# Side-chain changes in a minibinder against a Bacteroidota PH domain-containing protein

Target sequence: MTEIKSKSSILLSIFRRKGGEGVLTKIINEDNKLNFSNQVALIKADEQPLLCFKKDELNWLFITSDRIIESEESIILSIPYCELVEVSLAIQEEFRDRVMNKENFTRLVLKASNGQRYVLKLEKGKPYQGIYQMLHHVVTKGGDNH

Starting binder, 88 residues: SLEEEIDELIRMLEKIDRMADEVETEADQRRLLAEAKKFFARLRKVPVSLEFAKIMGSFVANTLAGVLSPEYMAEVRRDIDRVIGEKQ

Backbone model:
């Protein structure tokens, strides 16, 4: 049994407990919502903004109640949770760059139901771990309607 | 194939990482240690380079540091040393 409001609260709880905010990764609230106005403008009225890793206006990762939206040099990618089948550490990509401490990982692999594989770019440390745990929960426990 | 064996090693590392995030009890630590030992047993048999083996071993050590008791962590480091020694 899943309610949208309950799902968002659970996701943010996981993010806070297993990870946390970073220098550029912030939970969105009424106090800072204006800093993310371009991102919030992309979503529907009943879709809740949750958090955003924002390097600049061309490069950011925005997580909502319904999906992951990534901008890389202004190219937008949107992955609804209902299409998400796997979330994993990008271990091969990180090892290729000689990164062997998870605290320095910045990449996650997402696999969609259409077979597409995406590599997300995140802020290392607490935000990386928190987002990984949020999205892993979506795939394994929170996606009963998919 | 070597690609399939490397993929299996990667899946085992992901499992170790997830287990490490959920350790609460000494029994959880024993299960995690057992999984790490399975990983190293498999790594010994897969013909990867010394450099790649060192990277994988470092990842396991970094992942388990502060999660396992010092005694269990010493076992992990001994397993890493054994694998590295064998691939030299």
């Amino acid at each position: 049994m899943t309610e949208i409001k309950s799902k968002s609260s659970i996701l943010l709880s996981i993010f806070r407990r297993k990870g946390g905010e970073g220098v550029l990764t912030k939970i969105i609230n009424e106090d800072n919502k204006l800093n993310f106005s371009n991102q919030v403008a992309l979503i529907k009225a009943d879709e809740q903004p949750l958090l955003c890793f924002k390097k600049d206006e061309l490069n950011w990762l925005f997580i909502t109640s319904d999906r992951i939206i990534e901008s890389e040099e202004s190219i937008i990618l949107s992955i609804p949770y209902c299409e998400l089948v796997e979330v994993s550490l990008a271990i091969q990509e990180e090892f290729r760059d000689r990164v062997m401490n998870k605290e320095n990982f910045t990449r996650l692999v997402l696999k969609a139901s259409n077979g597409q594989r995406y590599v997300l770019k995140l802020e290392k440390g607490k935000p990386y771990q928190g987002i990984y745990q949020m999205l892993h929960h979506v795939v394994t426990k929170g996606g009963d309607n998919h | 194939s070597l690609e399939e064996e490397i993929d299996e090693l990667i899946r085992m590392l992901e499992k170790i990482d997830r287990m490490a995030d959920e350790v609460e009890t000494e029994a959880d630590q024993r299960r995690l240690l057992a999984e790490a030992k399975k990983f190293f047993a498999r790594l010994r048999k897969v013909p990867v380079s010394l450099e790649f083996a060192k990277i994988m071993g470092s990842f396991v050590a970094n992942t388990l540091a502060g999660v396992l008791s010092p005694e269990y962590m010493a076992e992990v480091r001994r397993d890493i040393d054994r694998v590295i020694g064998e691939k030299q």

The site on this PH domain-containing protein has a hydrophobic patch formed by Leu89, Ile91, Phe95, Met100 and Phe105. Alongside it are the target's charged Arg98 and Lys102 and its polar Gln129, Tyr132, Gln133 and His136. The binder meets this surface with helices 1 and 3.

All structures and changes in binding described here are computed predictions, and none is a measurement. Each variant is compared with the baseline, the best design so far.

## D17N and F59Y

Together, D17N and F59Y are predicted to be severely damaging. In the baseline, binder Asp17 on helix 1 forms a salt bridge with target Lys102, while Phe59 on helix 3 rests against target Phe95 and Phe105. The variant cannot be placed reliably. Either removing the charge or bringing a hydroxyl into the hydrophobic patch could be responsible.

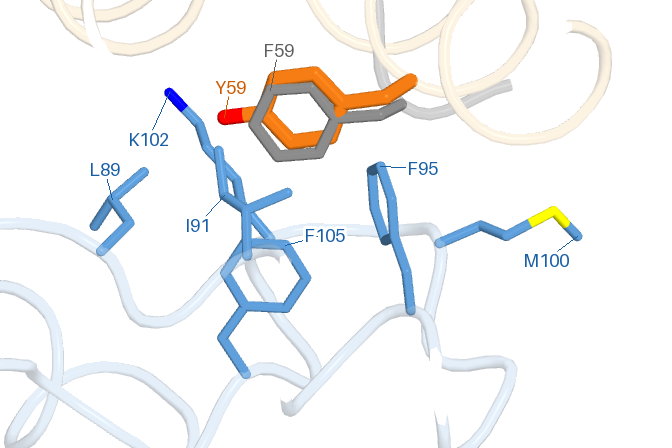
F59Y, with the old side chain gray, the new one orange, and target residues including Phe95 and Phe105 blue. Dashes in these pictures mark polar contacts in a single prediction; the description keeps to bonds found in a majority of the models.

## I10T and D17I

The variant with I10T and D17I scores far below the baseline. On binder helix 1, Ile10 touches target Ile91 and Gln92, whereas the smaller threonine keeps only Ile91. Binder Ile17 loses the salt bridge to target Lys102 and just grazes Leu89. New contacts from the binder's Glu14 and Phe59 apparently fail to compensate.

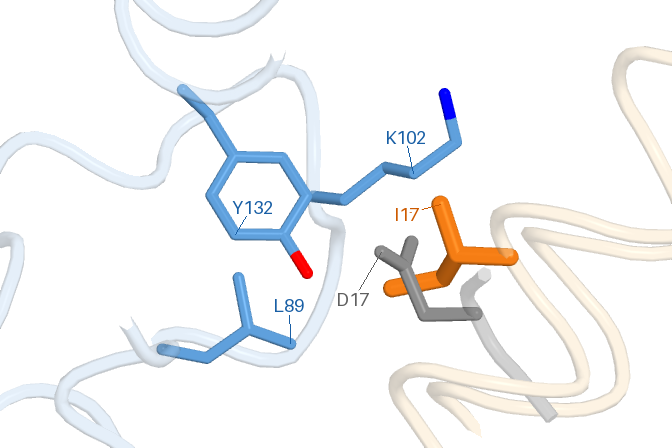
D17I beside target Leu89, Lys102 and Tyr132.

## D17I and D21E

Combining D17I with D21E is predicted to be very damaging. Both binder aspartates pair with target Lys102, and Asp21 also hydrogen-bonds to target Gln129 and Gln133. No dependable model of the new complex emerges. Glutamate keeps its charge and D17I recurs from the previous variant, which casts suspicion on the isoleucine without isolating it.

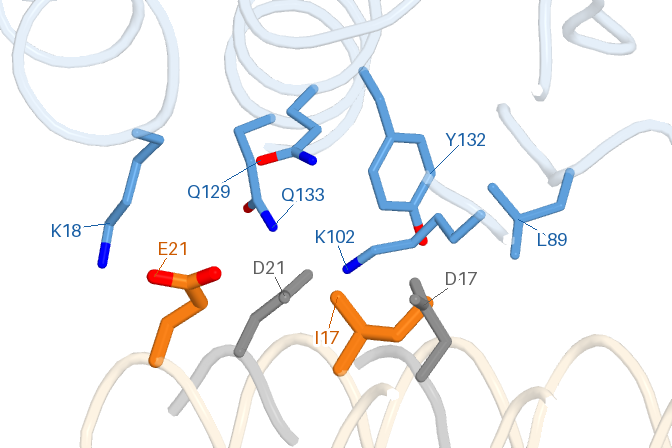
D21E and D17I with target residues including Lys102, Gln129 and Gln133.

## D21L and F59D

With D21L and F59D, the design scores far below the baseline. Its position on the target is uncertain, but both changes look chemically mismatched. Leucine cannot reproduce the polar bonds of binder Asp21, and aspartate puts a charge where binder Phe59 meets the target's aromatic rings.

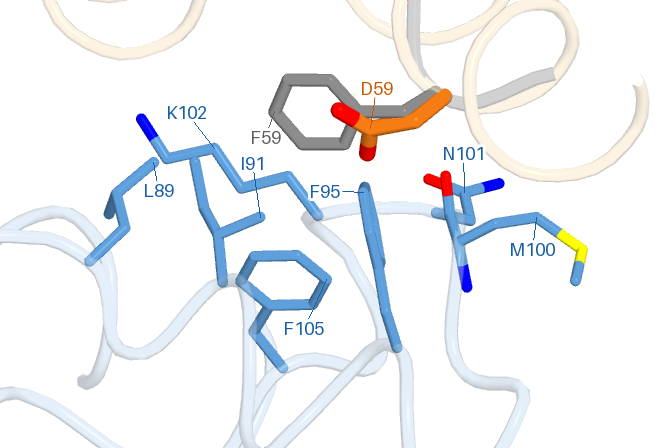
F59D overlaid on the baseline pose, near target Ile91, Phe95 and Phe105.

## L13Y and N62S

The L13Y and N62S pair is predicted to be strongly damaging. On binder helix 1, Leu13 lies against target Ile91 and Phe95; tyrosine trades Phe95 for Leu89 and a hydrogen bond to Lys102. On helix 3, Ser62 loses the bond that Asn62 makes to the backbone of target Met100. The binder shifts, and its Asp17 loses packing against target Leu89 and Lys102, suggesting a poorer fit overall.

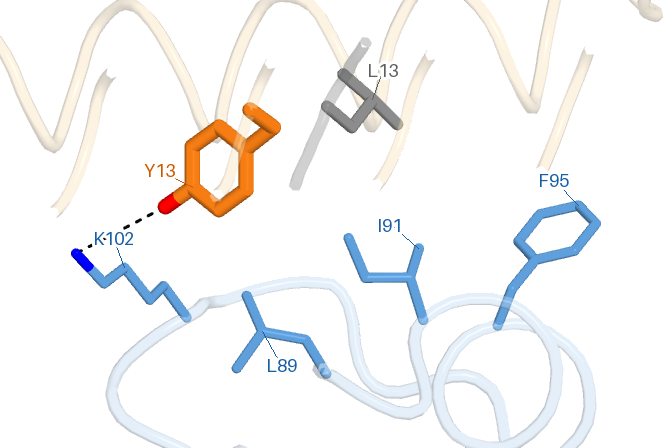
L13Y among target Leu89, Ile91, Phe95 and Lys102.

## R18Q and Y72I

R18Q with Y72I scores below the baseline. Binder Arg18, on helix 1, leans on target His136, while glutamine instead hydrogen-bonds to target Tyr132. Binder position 72, on helix 4, has no lasting target contact in either form. The cost could come from the exchanged contact or from the binder's own packing.

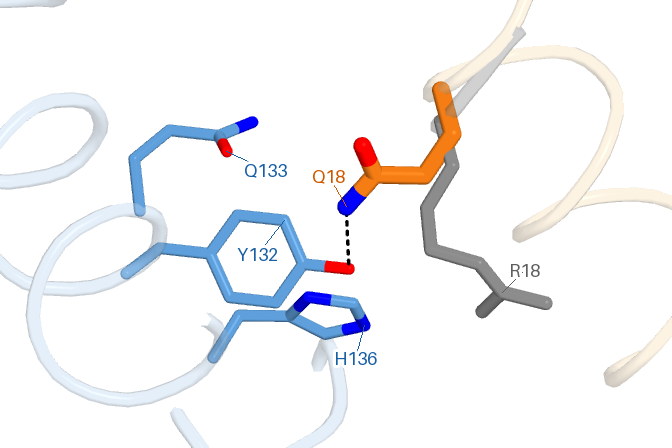
R18Q facing target Tyr132, Gln133 and His136.

## E3Q

On its own, E3Q is predicted to be damaging. Binder Glu3, near the start of helix 1, makes no consistent contact, and glutamine adds a hydrogen bond to target Gln92. Binder Glu14 also gains packing against target Leu89. These contacts do not explain the result.

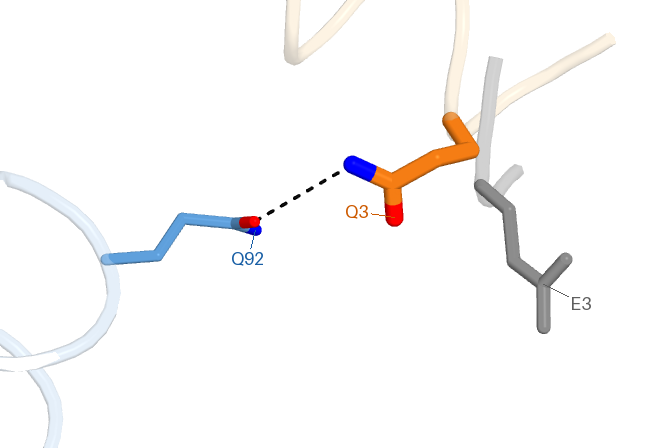
E3Q next to target Gln92.

## D17G and F59L

A variant carrying D17G and F59L scores far below the baseline, and its binding mode is unresolved. Glycine removes a partner for target Lys102 and may loosen helix 1. Leucine offers target Phe95 and Phe105 less surface than phenylalanine does. The two effects cannot be separated here.

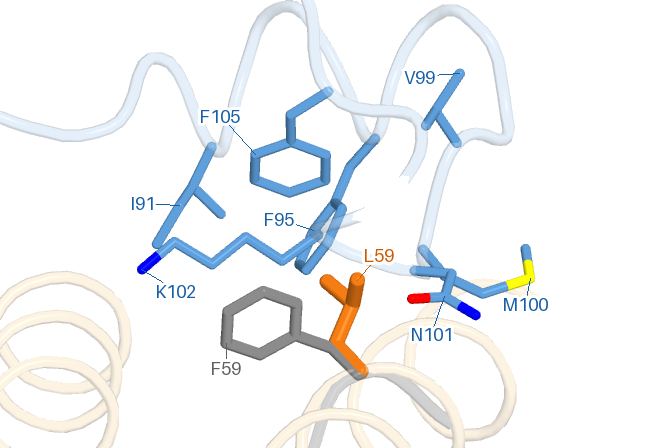
F59L superimposed on the baseline pose, with target residues including Phe95 and Phe105.

## I55Q and S58A

I55Q and S58A are jointly predicted to be advantageous, and both enter the baseline. On binder helix 3, Gln55 keeps the isoleucine's packing against target Phe95 and Met100 and adds a hydrogen bond to the Phe95 backbone. Binder Ala58 touches Met100 as serine does. The gain may reflect the new bond, alanine's preference for helices, or both.

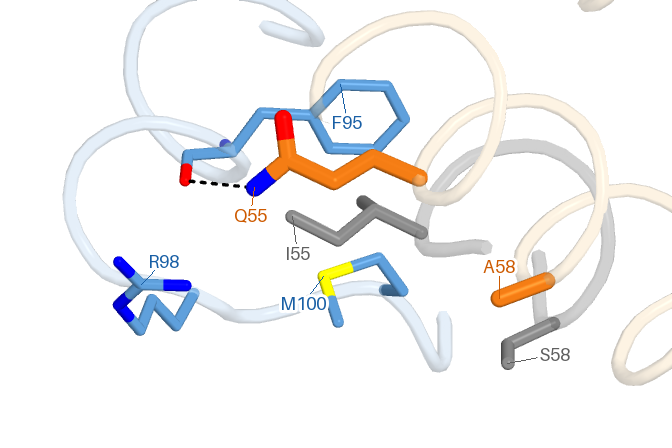
I55Q and S58A beside target Phe95, Arg98 and Met100.

## D17S and Q55N

D17S with Q55N is predicted to be tolerated, scoring about level with the baseline, which is kept. Binder Ser17 replaces the salt bridge to target Lys102 with a hydrogen bond, and binder Asp21 switches from target Lys18 to Lys102. The shorter Asn55 still touches target Phe95 and Met100 but loses the backbone bond. Gains and losses may roughly cancel.

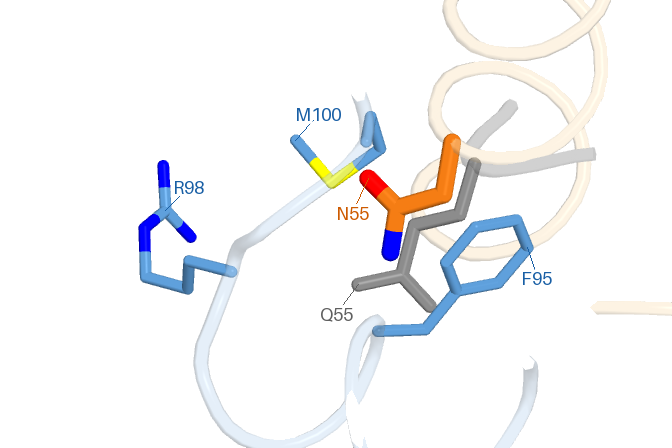
Q55N with target Phe95, Arg98 and Met100.

## R18P and Q55I

Introducing R18P and Q55I is predicted to be highly damaging. In the baseline, binder Arg18 hydrogen-bonds to target Tyr132 and His136, and binder Gln55 to the backbone of target Phe95. The variant has no trustworthy placement. Because the starting design accommodates Ile55, proline disrupting helix 1 is the likelier cause.

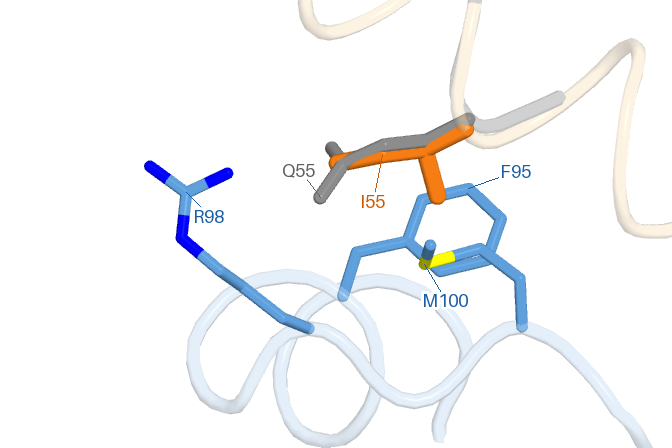
Q55I laid onto the baseline pose, near target Phe95, Arg98 and Met100.

## R18N

R18N scores about the same as the baseline and is not carried forward. Asparagine gives up the arginine's contacts with target Tyr132 and His136 and hydrogen-bonds to Gln133 instead. Neither length nor positive charge seems essential at this binder position.

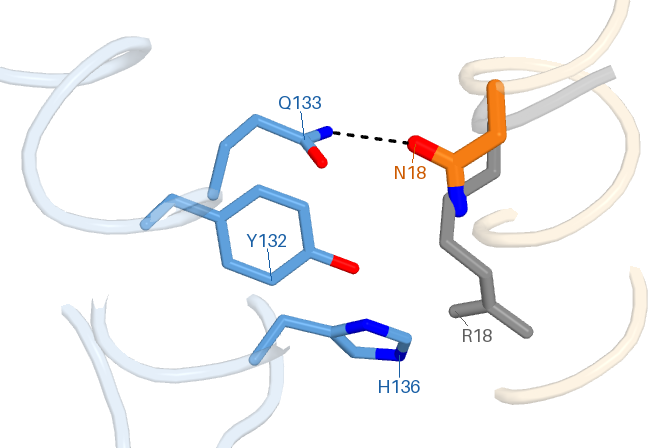
R18N alongside target Tyr132, Gln133 and His136.

## D17E and N62R

The combination of D17E and N62R scores far below the baseline, leaving no credible bound arrangement. Glutamate retains the charge facing target Lys102 but is longer, while arginine replaces the compact amide bonded to the backbone of target Met100. Either side chain may be too large for its place.

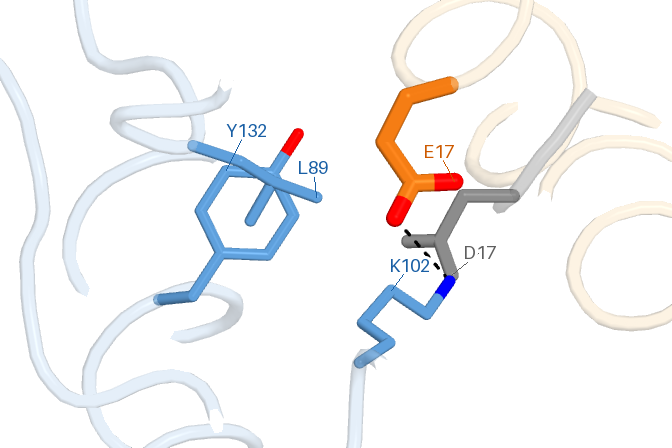
D17E near target Leu89, Lys102 and Tyr132.

## D7A and F52L

With D7A and F52L, the variant scores above the baseline and replaces it. On binder helix 1, Asp7 only brushes target Gln92, and alanine has no steady contact. On helix 3, Leu52 keeps the phenylalanine's contact with target Phe95. Binder Leu13 regains Phe95, and binder Asp21 bonds to target Lys102 and Gln129 while leaving Lys18. The helices may seat better, though neither change can be credited alone.

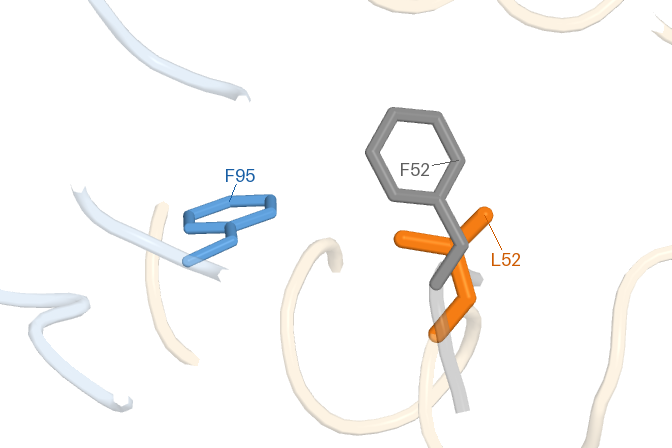
F52L against target Phe95.

## E14N

E14N is predicted to be advantageous and joins the baseline. Binder Glu14, on helix 1, touches target Ser88 and Leu89 and hydrogen-bonds to Tyr132 and the Leu89 backbone. Asparagine keeps only the backbone bond, while binder Phe59 gains contact with Leu89. In the starting model Glu14 lies near target Glu86, so relief of charge repulsion is a plausible reason.

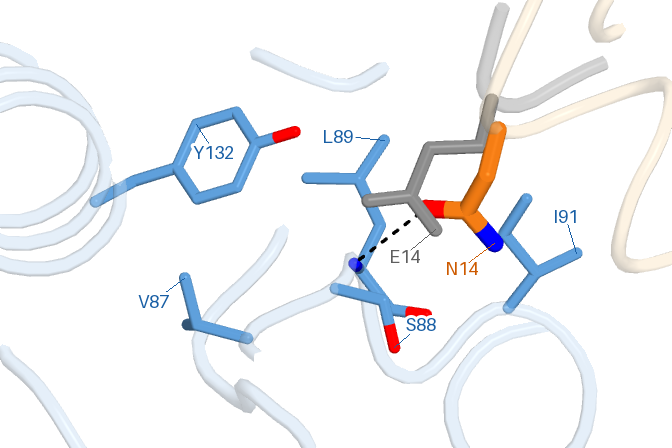
E14N with target residues including Ser88, Leu89 and Tyr132.

## F59W

The F59W variant scores below the baseline. Binder Phe59 nestles among target Leu89, Ile91, Phe95 and Phe105, and tryptophan loses Phe105. Binder Leu52 also parts from Phe95, and binder Asp21 loses its bonds to target Lys102 and Gln129. The larger ring probably disturbs the fit of both helices.

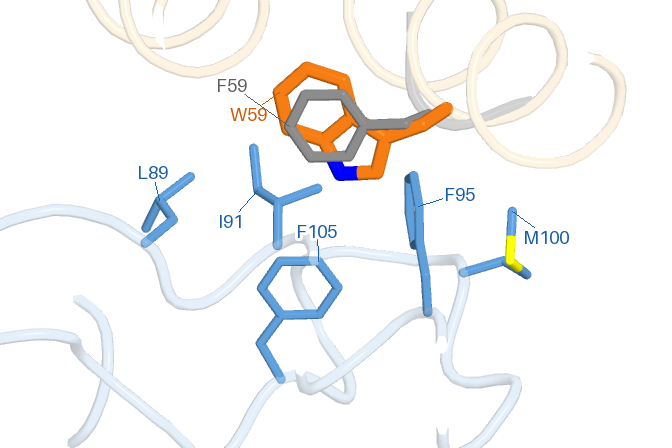
F59W amid target Leu89, Ile91, Phe95, Met100 and Phe105.

## D17S

By itself, D17S is predicted to be tolerated, with no clear gain, so the baseline keeps Asp17. Serine exchanges the salt bridge to target Lys102 and the packing against Leu89 and Lys102 for a hydrogen bond to that lysine. A small polar partner appears sufficient, perhaps because binder Asp21 still supplies a negative charge.

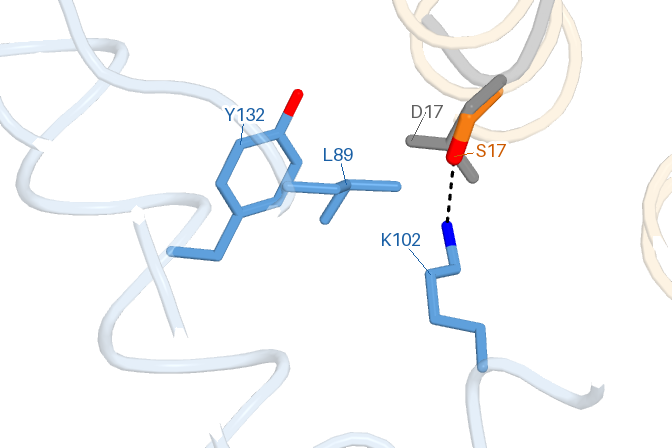
D17S facing target Leu89, Lys102 and Tyr132.

## L52K

L52K scores on a par with the baseline and is not adopted. Binder Leu52 touches target Phe95, whereas lysine makes no persistent contact. This packing seems dispensable, possibly because other binder residues already cover the ring.

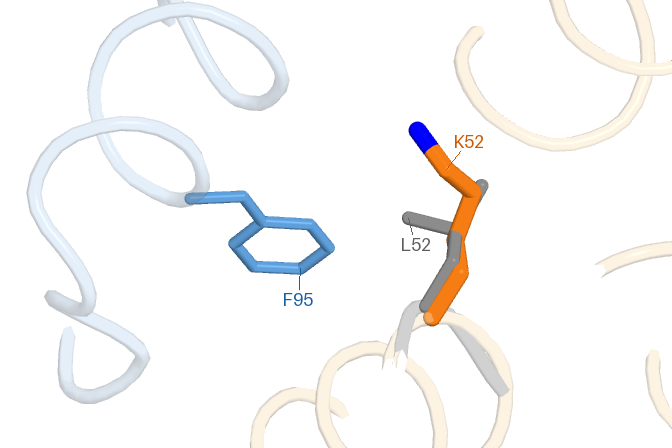
L52K near target Phe95.

## The final design

The best design carries D7A, E14N, F52L, I55Q and S58A. It scores far above the start in predicted binding, and its interface is modelled with confidence.

Final sequence: SLEEEIAELIRMLNKIDRMADEVETEADQRRLLAEAKKFFARLRKVPVSLELAKQMGAFVANTLAGVLSPEYMAEVRRDIDRVIGEKQ

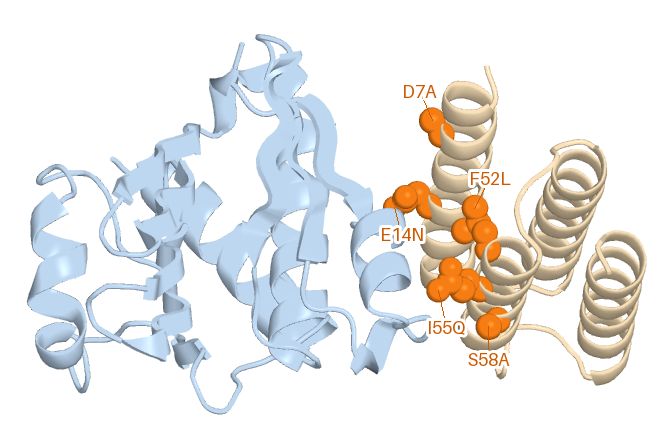
The final complex, with the target pale blue, the binder pale orange and side chains that differ from the start as orange spheres.

## What this target wants from a binder

The predictions favor a hydrophobic center, with binder Ile10 and Leu13 against target Ile91 and binder Phe59 among target Leu89, Ile91, Phe95 and Phe105. Phenylalanine is preferred to tryptophan at 59, and tyrosine, leucine and aspartate there appear only in poorly scoring pairs. Binder Gln55 and Ala58, favored as a pair, cover target Met100, while position 52 accepts leucine or lysine.

Around this center, the models favor neutral amides that reach the target's backbone: binder Asn14 to Leu89, Gln55 to Phe95 and Asn62 to Met100. Target Lys102 is best met by binder Asp21 together with aspartate or serine at 17. Binder position 18 takes arginine or asparagine, and binder Glu51 pairs with target Arg98 but is never varied.

The predictions argue against an acid at binder position 14, extra bulk at 59 and glutamine at 3. On the weaker evidence of paired changes, they also disfavor isoleucine at 17, proline or glycine in the contacting stretch of helix 1, and replacing Leu13, Asp21 or Asn62.